A binder for this site on the W2 domain of Schizosaccharomyces pombe translation initiation factor eIF2B subunit epsilon faces a mixed chemical problem. On a largely helical surface, aromatic and aliphatic side chains lie among amides and charged groups, which are costly to take out of water without a partner. The designs below are a ranked series of variants of a 121-residue nanobody. All structures and binding effects come from computation rather than measurement.

Target sequence: DFDEGDFNKEAQQSLERAFEENHQIDIAALELNTLRMAMNANYHEVRSAIVLALLRRIMHLDVSPKEALAKVMTRWGPLLAKLTFSHEEQVDNVLTLQKYCVRLSMTRHFLQLLGYFYQLEIAEENAIQEWYSDPRSSEGELAALRDAGGKQFVDWLNTAESESESE

Starting nanobody: EVQLVESGGGVVQPGGSLRLSCAASGFTFDVFRVYWYRQAAGIERELIARIGRNGRTHYVDSVKGRFTISRDNSENTMYLQMNSLRAEDTGLYYCAKNNLDVERNSLRRIWGQGTLVTVSS

Computed backbone of the complex, before any changes:
């Protein structure tokens, strides 16, 4: 059960077509922007639709979870990166991922997905650190995910990325 | 499987230059950030430079202005151009990638074998 709104429903159809027909990233982005303008949606809604579509694609591929994550994120994760321009949008991306992982019962994949977000520059270190401290990341069912996979990733960042940038 | 192979190390005089290469395989090189680290004898590996998918670079202060990281996505290769070398730059140079270990649900850094740079004073 969910009420995703009219834009998200149309965006899912557009993205599913792009996935099935293997559109170029630039073309898929143009298709979404055209729909955004036609329906007077905002870019948060566009990025949210992309996150949902990525997770649905991962969930439905008939391969191992590791292979599904790798295939979908390396092929289509760049679409989300292309439409992410600011620190605030990067924090929003992590919150969106967190919410959909809970909603879709994909919480066991959150650490790996966050890793792909970091590696694909969908969210940089400082955005992930801010997400971790943001009260919204600990609301309701989100807290368990932040405190498990989220904490594990942040701890790794603090020990791996070295000293001069941790603030 | 992810593999990173460094090359280009050697012996050079202070003030000299070297160009290191990192050949990558086993992952979609052009969409992932990659790193150079170095390790002097008896100390921990330290990050020196990184380069993202868009070519965006970062350097630690000790090498800024002297070292240039770059990538050639068509050749799956990352480079480190090292100019104005100093004795302090002596060490093993590693390229690296962050890698998710699905079975352990953890992040791990994958390293090459390293290539030795010796700046003889």
């Amino acid at each position: 059960d969910f009420d995703e709104g009219d834009f998200n429903k149309e965006a899912q159809q557009s993205l599913e077509r792009a996935f099935e027909e293997n559109h170029q990233i630039d073309i898929a982005a143009l298709e979404l922007n055209t729909l955004r303008m036609a329906m007077n949606a905002n870019y948060h809604e566009v990025r949210s639709a992309i996150v949902l579509a990525l997770l649905r694609r991962i969930m439905h591929l008939d391969v191992s979870p590791k292979e599904a994550l790798a295939k979908v994120m390396t092929r289509w994760g760049p679409l989300l990166a292309k439409l992410t321009f600011s620190h605030e949008e990067q924090v929003d991306n992590v919150l969106t991922l967190q919410k959909y992982c809970v909603r879709l019962s994909m919480t066991r994949h959150f650490l790996q997905l966050l890793g792909y977000f970091y590696q694909l520059e969908i969210a940089e270190e400082n955005a992930i650190q801010e997400w971790y401290s943001d009260p919204r990341s600990s609301e309701g069912e989100l807290a368990a995910l932040r405190d498990a996979g989220g904490k594990q990733f942040v701890d790794w960042l603090n020990t791996a990325e070295s000293e001069s940038e941790s603030e | 499987e992810v593999q990173l192979v460094e090359s280009g190390g050697g012996v050079v005089q202070p003030g000299g230059s070297l160009r290191l290469s990192c050949a990558a395989s086993g992952f979609t090189f052009d969409v992932f950030r990659v790193y150079w680290y170095r390790q002097a004898a008896g100390i921990e590996r330290e990050l020196i430079a990184r380069i993202g998918r868009n070519g965006r670079t970062h350097y630690v202060d000790s090498v800024k202005g002297r070292f240039t990281i770059s990538r050639d996505n068509s050749e799956n290769t990352m480079y480190l151009q090292m100019n104005s070398l100093r004795a302090e730059d002596t060490g093993l140079y590693y390229c690296a990638k962050n890698n998710l270990d699905v079975e352990r649900n953890s992040l791990r850094r994958i390293w090459g074998q390293g290539t030795l740079v010796t700046v003889s004073s």

Numbering is sequential along each chain and follows no antibody scheme. All substitutions are in the binder, and each design is made from and compared with the reference, the best design up to that point.

Design 1 makes V31M/L100T/N105T, in CDR1 and CDR3. The starting nanobody has no reliable placement on the target, so its contacts are unknown. Predicted affinity goes down. The variant cannot be placed reliably either, which leaves the decline without a structural explanation.

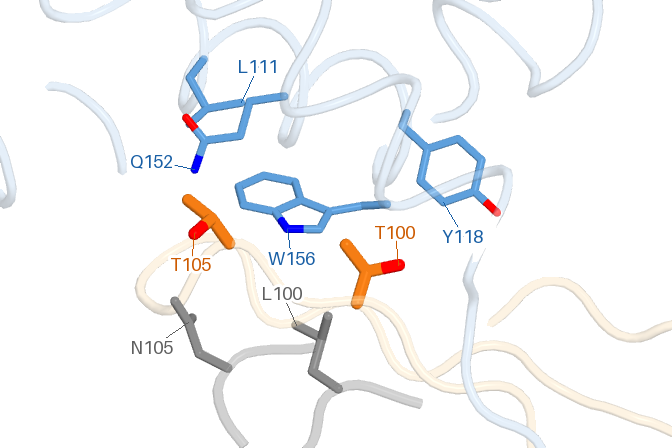
N105T and L100T near target Leu111, Tyr118, Gln152 and Trp156, with the old binder laid onto the new pose, old side chains gray, new ones orange and target residues blue. The close-ups each come from a single predicted structure, whose polar contacts are dashed; the description keeps to bonds found in a majority of the models.

Design 2 makes N54R/H58K/L107I, in CDR2 and CDR3 of the same starting sequence. Predicted affinity increases greatly, and this design becomes the reference. A defined pose emerges, in which binder Ile107 rests against target Phe153 and Trp156, binder Arg54 grazes target Ala81, Leu120 and Glu121, and binder Lys58 has no lasting partner. Nonpolar packing and a positive charge near a glutamate may both help, but their contributions cannot be separated.

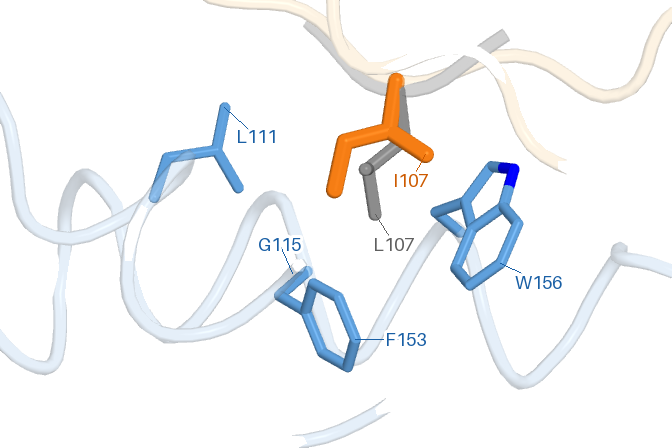
L107I beside target Leu111, Gly115, Phe153 and Trp156.

Design 3 makes R53Y/R108G. Binder Arg53 (CDR2) lies against target Pro78, Leu120 and Glu121, while binder Arg108 (CDR3) only skims target Trp156 and Glu167. The variant is predicted to perform on par with the reference. Binder Tyr53 meets target Ala81, Leu120 and Glu121 and keeps a backbone hydrogen bond to the glutamate, suggesting that a ring can replace the arginine's nonpolar stem.

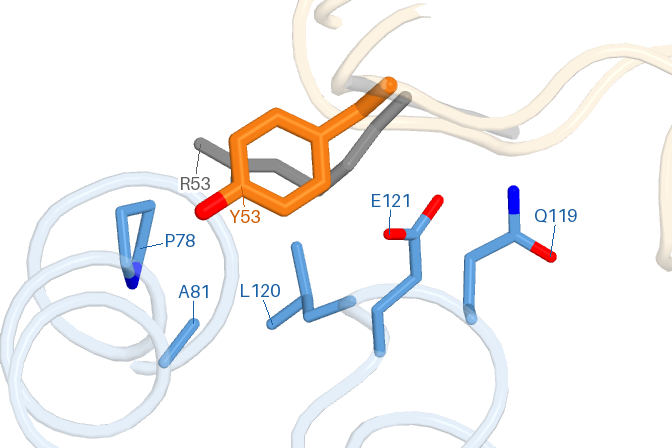
R53Y beside target Pro78, Ala81, Leu120 and Glu121.

Design 4 makes R33F/R50Y/S106T. Binder Arg33 (CDR1) and Arg50 (CDR2) both hydrogen-bond to target Tyr118, and form salt bridges with target Glu124 and Glu125, respectively. Binder Ser106 (CDR3) bonds through its backbone to target Gln112. The computed effect on binding is about neutral. Binder Tyr50 has no stable contact, but Phe33 covers target Tyr118, Gln119 and Glu121, and the backbone bonds from positions 33 and 106 persist. Added packing may offset the lost ion pairs.

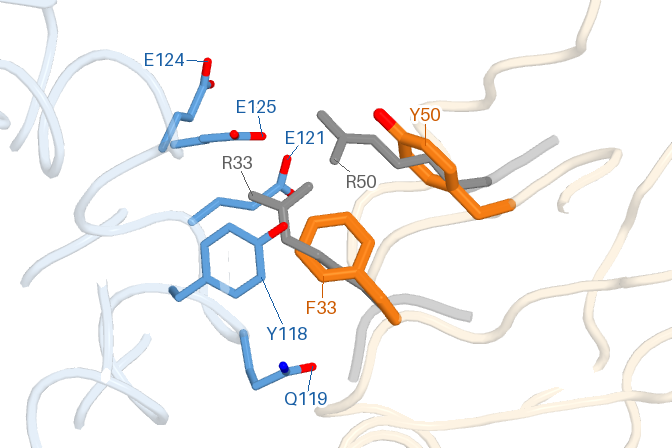
R33F and R50Y beside target Tyr118, Gln119, Glu124 and Glu125.

Design 5, R50N/R54Y, replaces the binder arginine paired with target Glu125 and the one grazing target Ala81, Leu120 and Glu121. It is expected to bind far worse. Binder Asn50 makes no steady contact, and Tyr54 leans on target Pro78. Since design 4 tolerates losing Arg50, the likelier cause is the change at position 54, or the combined loss of positive charge near acidic residues.

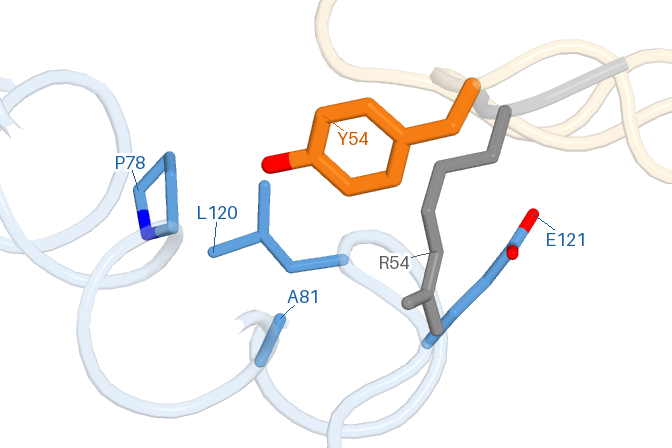
R54Y beside target Pro78, Ala81, Leu120 and Glu121.

Design 6 makes V31I/R33D in CDR1. Binder Val31 sits against target Thr74 and Leu120, and binder Arg33 engages target Tyr118, Gln119 and Glu124. As modelled, the variant is a much weaker binder, with no dependable pose. Repulsion between the new aspartate and target Glu124 is plausible, although the larger isoleucine may contribute.

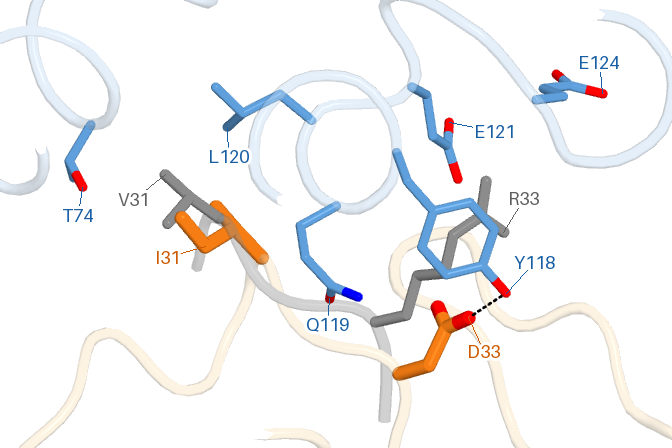
R33D and V31I beside target Thr74, Tyr118, Leu120 and Glu124.

Design 7 makes R54N/D101A/V102L. Binder Arg54 touches the target lightly; in CDR3, the Asp101 backbone bonds to target Gln112, and binder Val102 nestles among target Lys66, Leu69 and Gln112. Predicted affinity falls sharply, and the placement becomes uncertain. Leucine may fit the valine's niche poorly, but the return to the starting Asn54 or the loss of Asp101 could also be responsible.

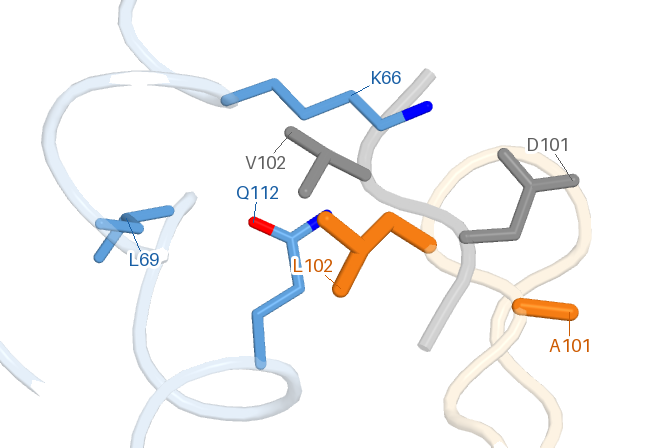
V102L and D101A beside target Lys66, Leu69 and Gln112.

Design 8 makes R53Y/S106T/R108G. The outgoing residues respectively contact the target around Leu120, bond to its Gln112 and brush its Trp156. Computed affinity roughly matches the reference. Binder Tyr53 lies on target Pro78 and Leu120, and binder Thr106 keeps the bond to target Gln112, presumably because a backbone interaction can tolerate an extra methyl group on the side chain.

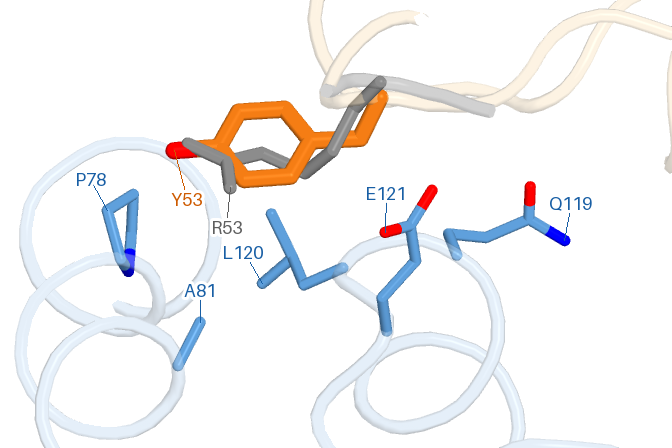
R53Y with target Pro78, Ala81, Gln119, Leu120 and Glu121.

Design 9, R33I/R53Y/R108G, replaces binder Arg53 and Arg108 together with Arg33, which bonds to the target Tyr118 backbone and pairs with target Glu124. It is predicted to perform slightly better and becomes the reference. Binder Ile33 gives up those interactions but presses against target Tyr118 and Gln119, keeping its backbone bond to the latter. Comparison with design 3 points to R33I in this background, perhaps because a branched hydrocarbon covers the target's ring at less desolvation cost.

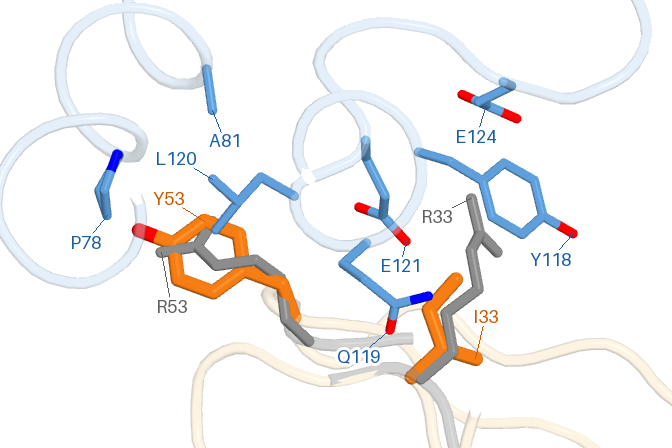
R53Y and R33I beside target Pro78, Tyr118, Gln119 and Leu120.

Design 10 makes I33R/V102Y/N105T. Binder Ile33 contacts target Tyr118 and Gln119, binder Val102 occupies its niche by target Leu69, and the binder Asn105 backbone bonds to target Gln152. The predicted effect is a large reduction in binding. Binder Arg33 regains its earlier contacts and Thr105 keeps the backbone bond, but Tyr102 reaches to the backbone of target Thr107, Arg108 and His109. The pose shifts, and binder Asp101 and Ser106 lose their bonds to target Gln112, suggesting that the ring displaces CDR3.

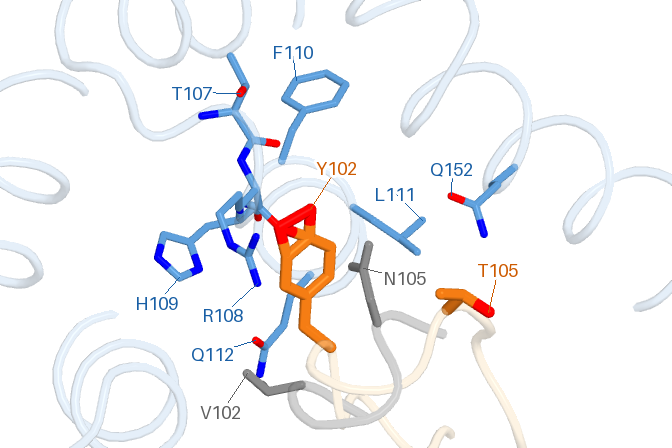
V102Y and N105T beside target Thr107, Arg108, His109, Gln112 and Gln152.

Design 11 makes D101Y/V102Y/R109M in CDR3. Binder Asp101 and Val102 both contact target Gln112, and binder Arg109 forms a salt bridge with target Glu161. The variant is expected to bind worse. Binder Tyr101 keeps the backbone bond, Tyr102 spreads over target Pro65, Lys66, Leu69 and His109, and binder Met109 merely skims target Trp156. The missing salt bridge, along with lost contacts at binder Ile33, probably outweighs the new packing.

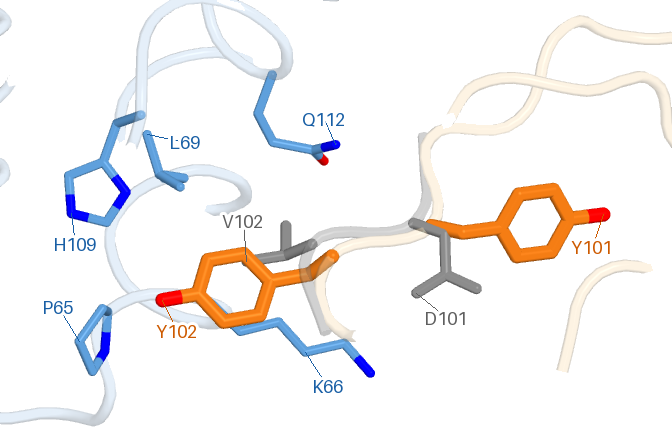
V102Y and D101Y beside target Pro65, Lys66, Leu69, His109 and Gln112.

Design 12 makes F32S/R54W. Binder Phe32 (CDR1) rests on target Gln119, and in this reference binder Arg54 bonds to the target Ala81 backbone and pairs with target Glu121. The modelled variant is a far weaker binder. Binder Ser32 scarcely reaches the glutamine, while Trp54 lies against target Ala81 and Lys82 and holds the glutamate only by a backbone bond. Lost packing at position 32 and lost charge at 54 may both matter.

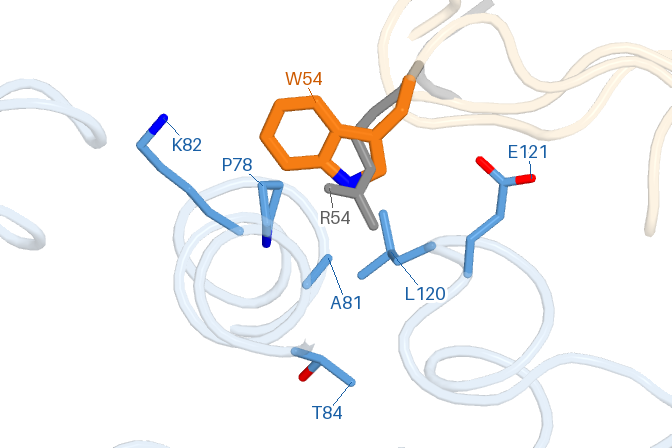
R54W beside target Ala81, Lys82, Leu120 and Glu121.

Design 13 makes G52S/S106T. Binder Gly52 (CDR2) hardly contacts target Glu121, and the binder Ser106 backbone bonds to target Gln112. Predicted affinity goes up slightly, and this design becomes the reference. Binder Ser52 fits against the glutamate and hydrogen-bonds to it, while Thr106 retains the backbone bond. Because S106T makes no evident difference between designs 3 and 8, the new hydroxyl at position 52 is the likelier contributor.

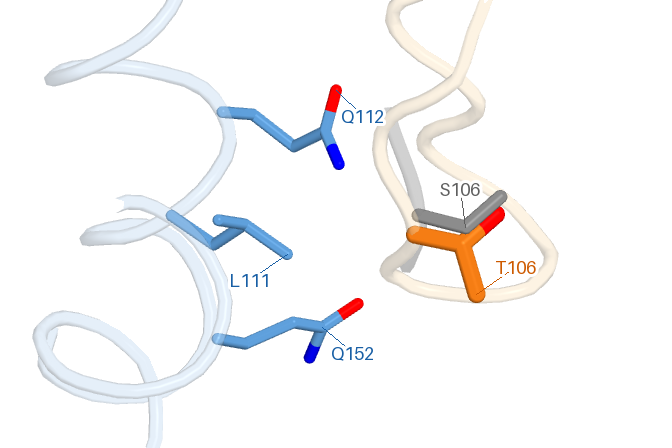
S106T beside target Leu111, Gln112 and Gln152.

Design 14 makes R56L/L100Y/V102H. Binder Arg56 (CDR2) pairs with target Glu121 and Glu124, binder Leu100 (CDR3) covers target Gly115 and Tyr116, and binder Val102 sits by target Leu69. Computed affinity decreases greatly, and no trustworthy pose remains. Lost salt bridges and crowding by the new rings are both reasonable explanations, with no contacts to distinguish them.

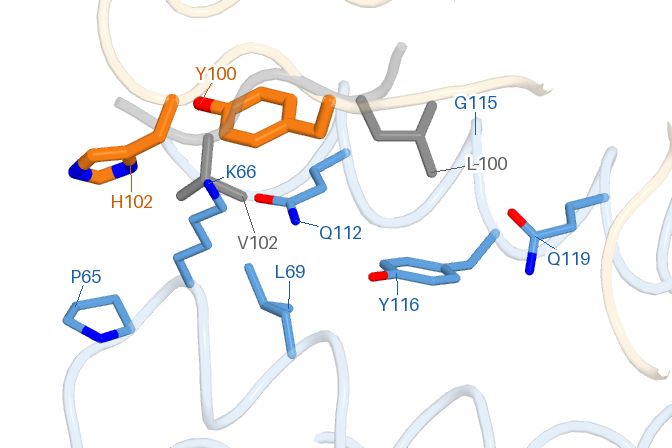
V102H and L100Y beside target Lys66, Leu69, Gln112, Gly115 and Tyr116.

Design 15, V31S/L100H, replaces the binder valine on target Thr74 and Leu120 and the binder leucine on target Gly115 and Tyr116. It is predicted to perform worse than the reference. Binder Ser31 leaves target Leu120 but gains a backbone bond to target Gln119, and binder His100 adds bonds to target Gln112 and Gln119. These may not repay the cost of burying polar groups, especially as binder Ile33 loses its backbone bond and Arg109 its salt bridge.

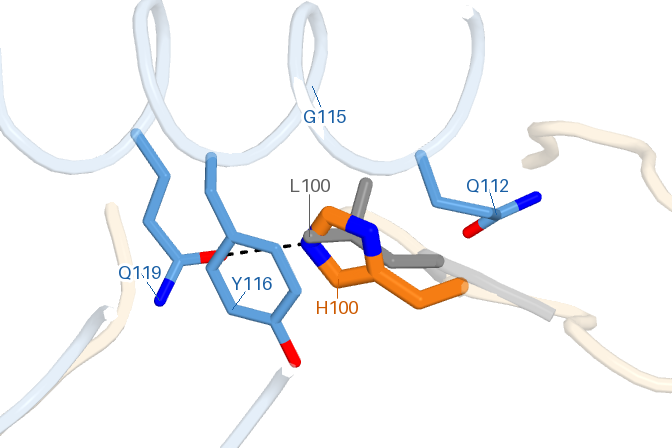
L100H beside target Gln112, Gly115, Tyr116 and Gln119.

Design 16 makes V31F/Y35H in CDR1. Binder Val31 contacts target Thr74 and Leu120, while binder Tyr35 only brushes target Tyr118 and Glu161. The computed effect is a reduction in binding. Binder Phe31 keeps the valine's partners and His35 bonds to target Glu163, but binder Tyr53 loses its bond to the target Leu120 backbone and binder Arg109 its salt bridge. These indirect losses may explain the decline, though neither substitution can be singled out.

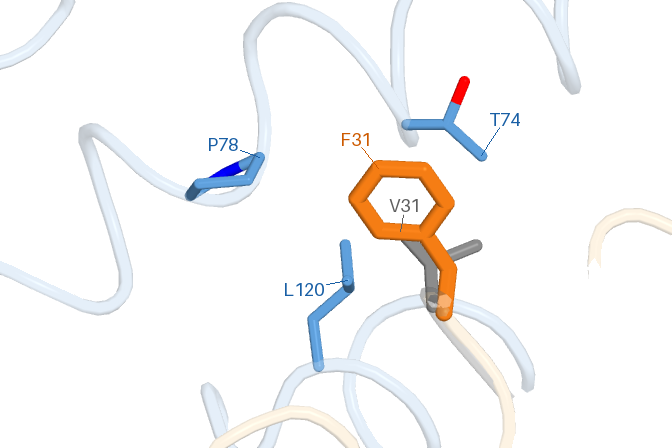
V31F beside target Thr74, Pro78 and Leu120.

Design 13 is the best overall. It carries R33I/G52S/R53Y/N54R/H58K/S106T/L107I/R108G, has a confidently modelled interface and is predicted to bind far better than the start.

Final nanobody: EVQLVESGGGVVQPGGSLRLSCAASGFTFDVFIVYWYRQAAGIERELIARISYRGRTKYVDSVKGRFTISRDNSENTMYLQMNSLRAEDTGLYYCAKNNLDVERNTIGRIWGQGTLVTVSS

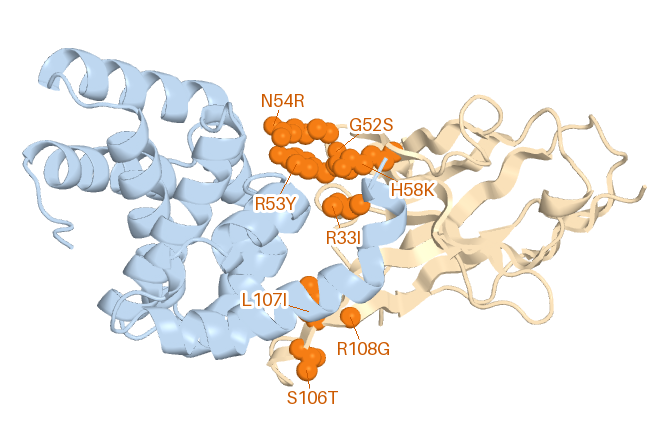
The whole final complex, with the target pale blue, the binder pale orange and side chains that differ from the start as orange spheres.

The predictions favor aliphatic side chains of modest size against the target's helices: binder Val31 on target Thr74 and Leu120, binder Ile33 on target Tyr118 and Gln119, binder Leu100 on target Gly115 and Tyr116, binder Val102 by target Lys66 and Leu69, and binder Ile107 on target Phe153 and Trp156. Binder Phe32 adds cover over target Gln119, and the backbone at binder positions 101 and 106 holds target Gln112. The target's acidic loop, with Glu121 and Glu124, appears to suit a small hydrogen-bond donor at binder position 52 and arginines at 54 and 56, while binder Arg50 and Arg109 pair with target Glu161. Binder positions 53, 106 and 108 tolerate the alternatives tried.

Although drawn from combined substitutions, the predictions argue against an acid at binder position 33, rings or polar groups at 31 and 100, anything larger than valine at 102, and removal of the positive charge at 54, 56 or 109. They favor new hydrogen bonds where the main packing and salt bridges survive alongside them.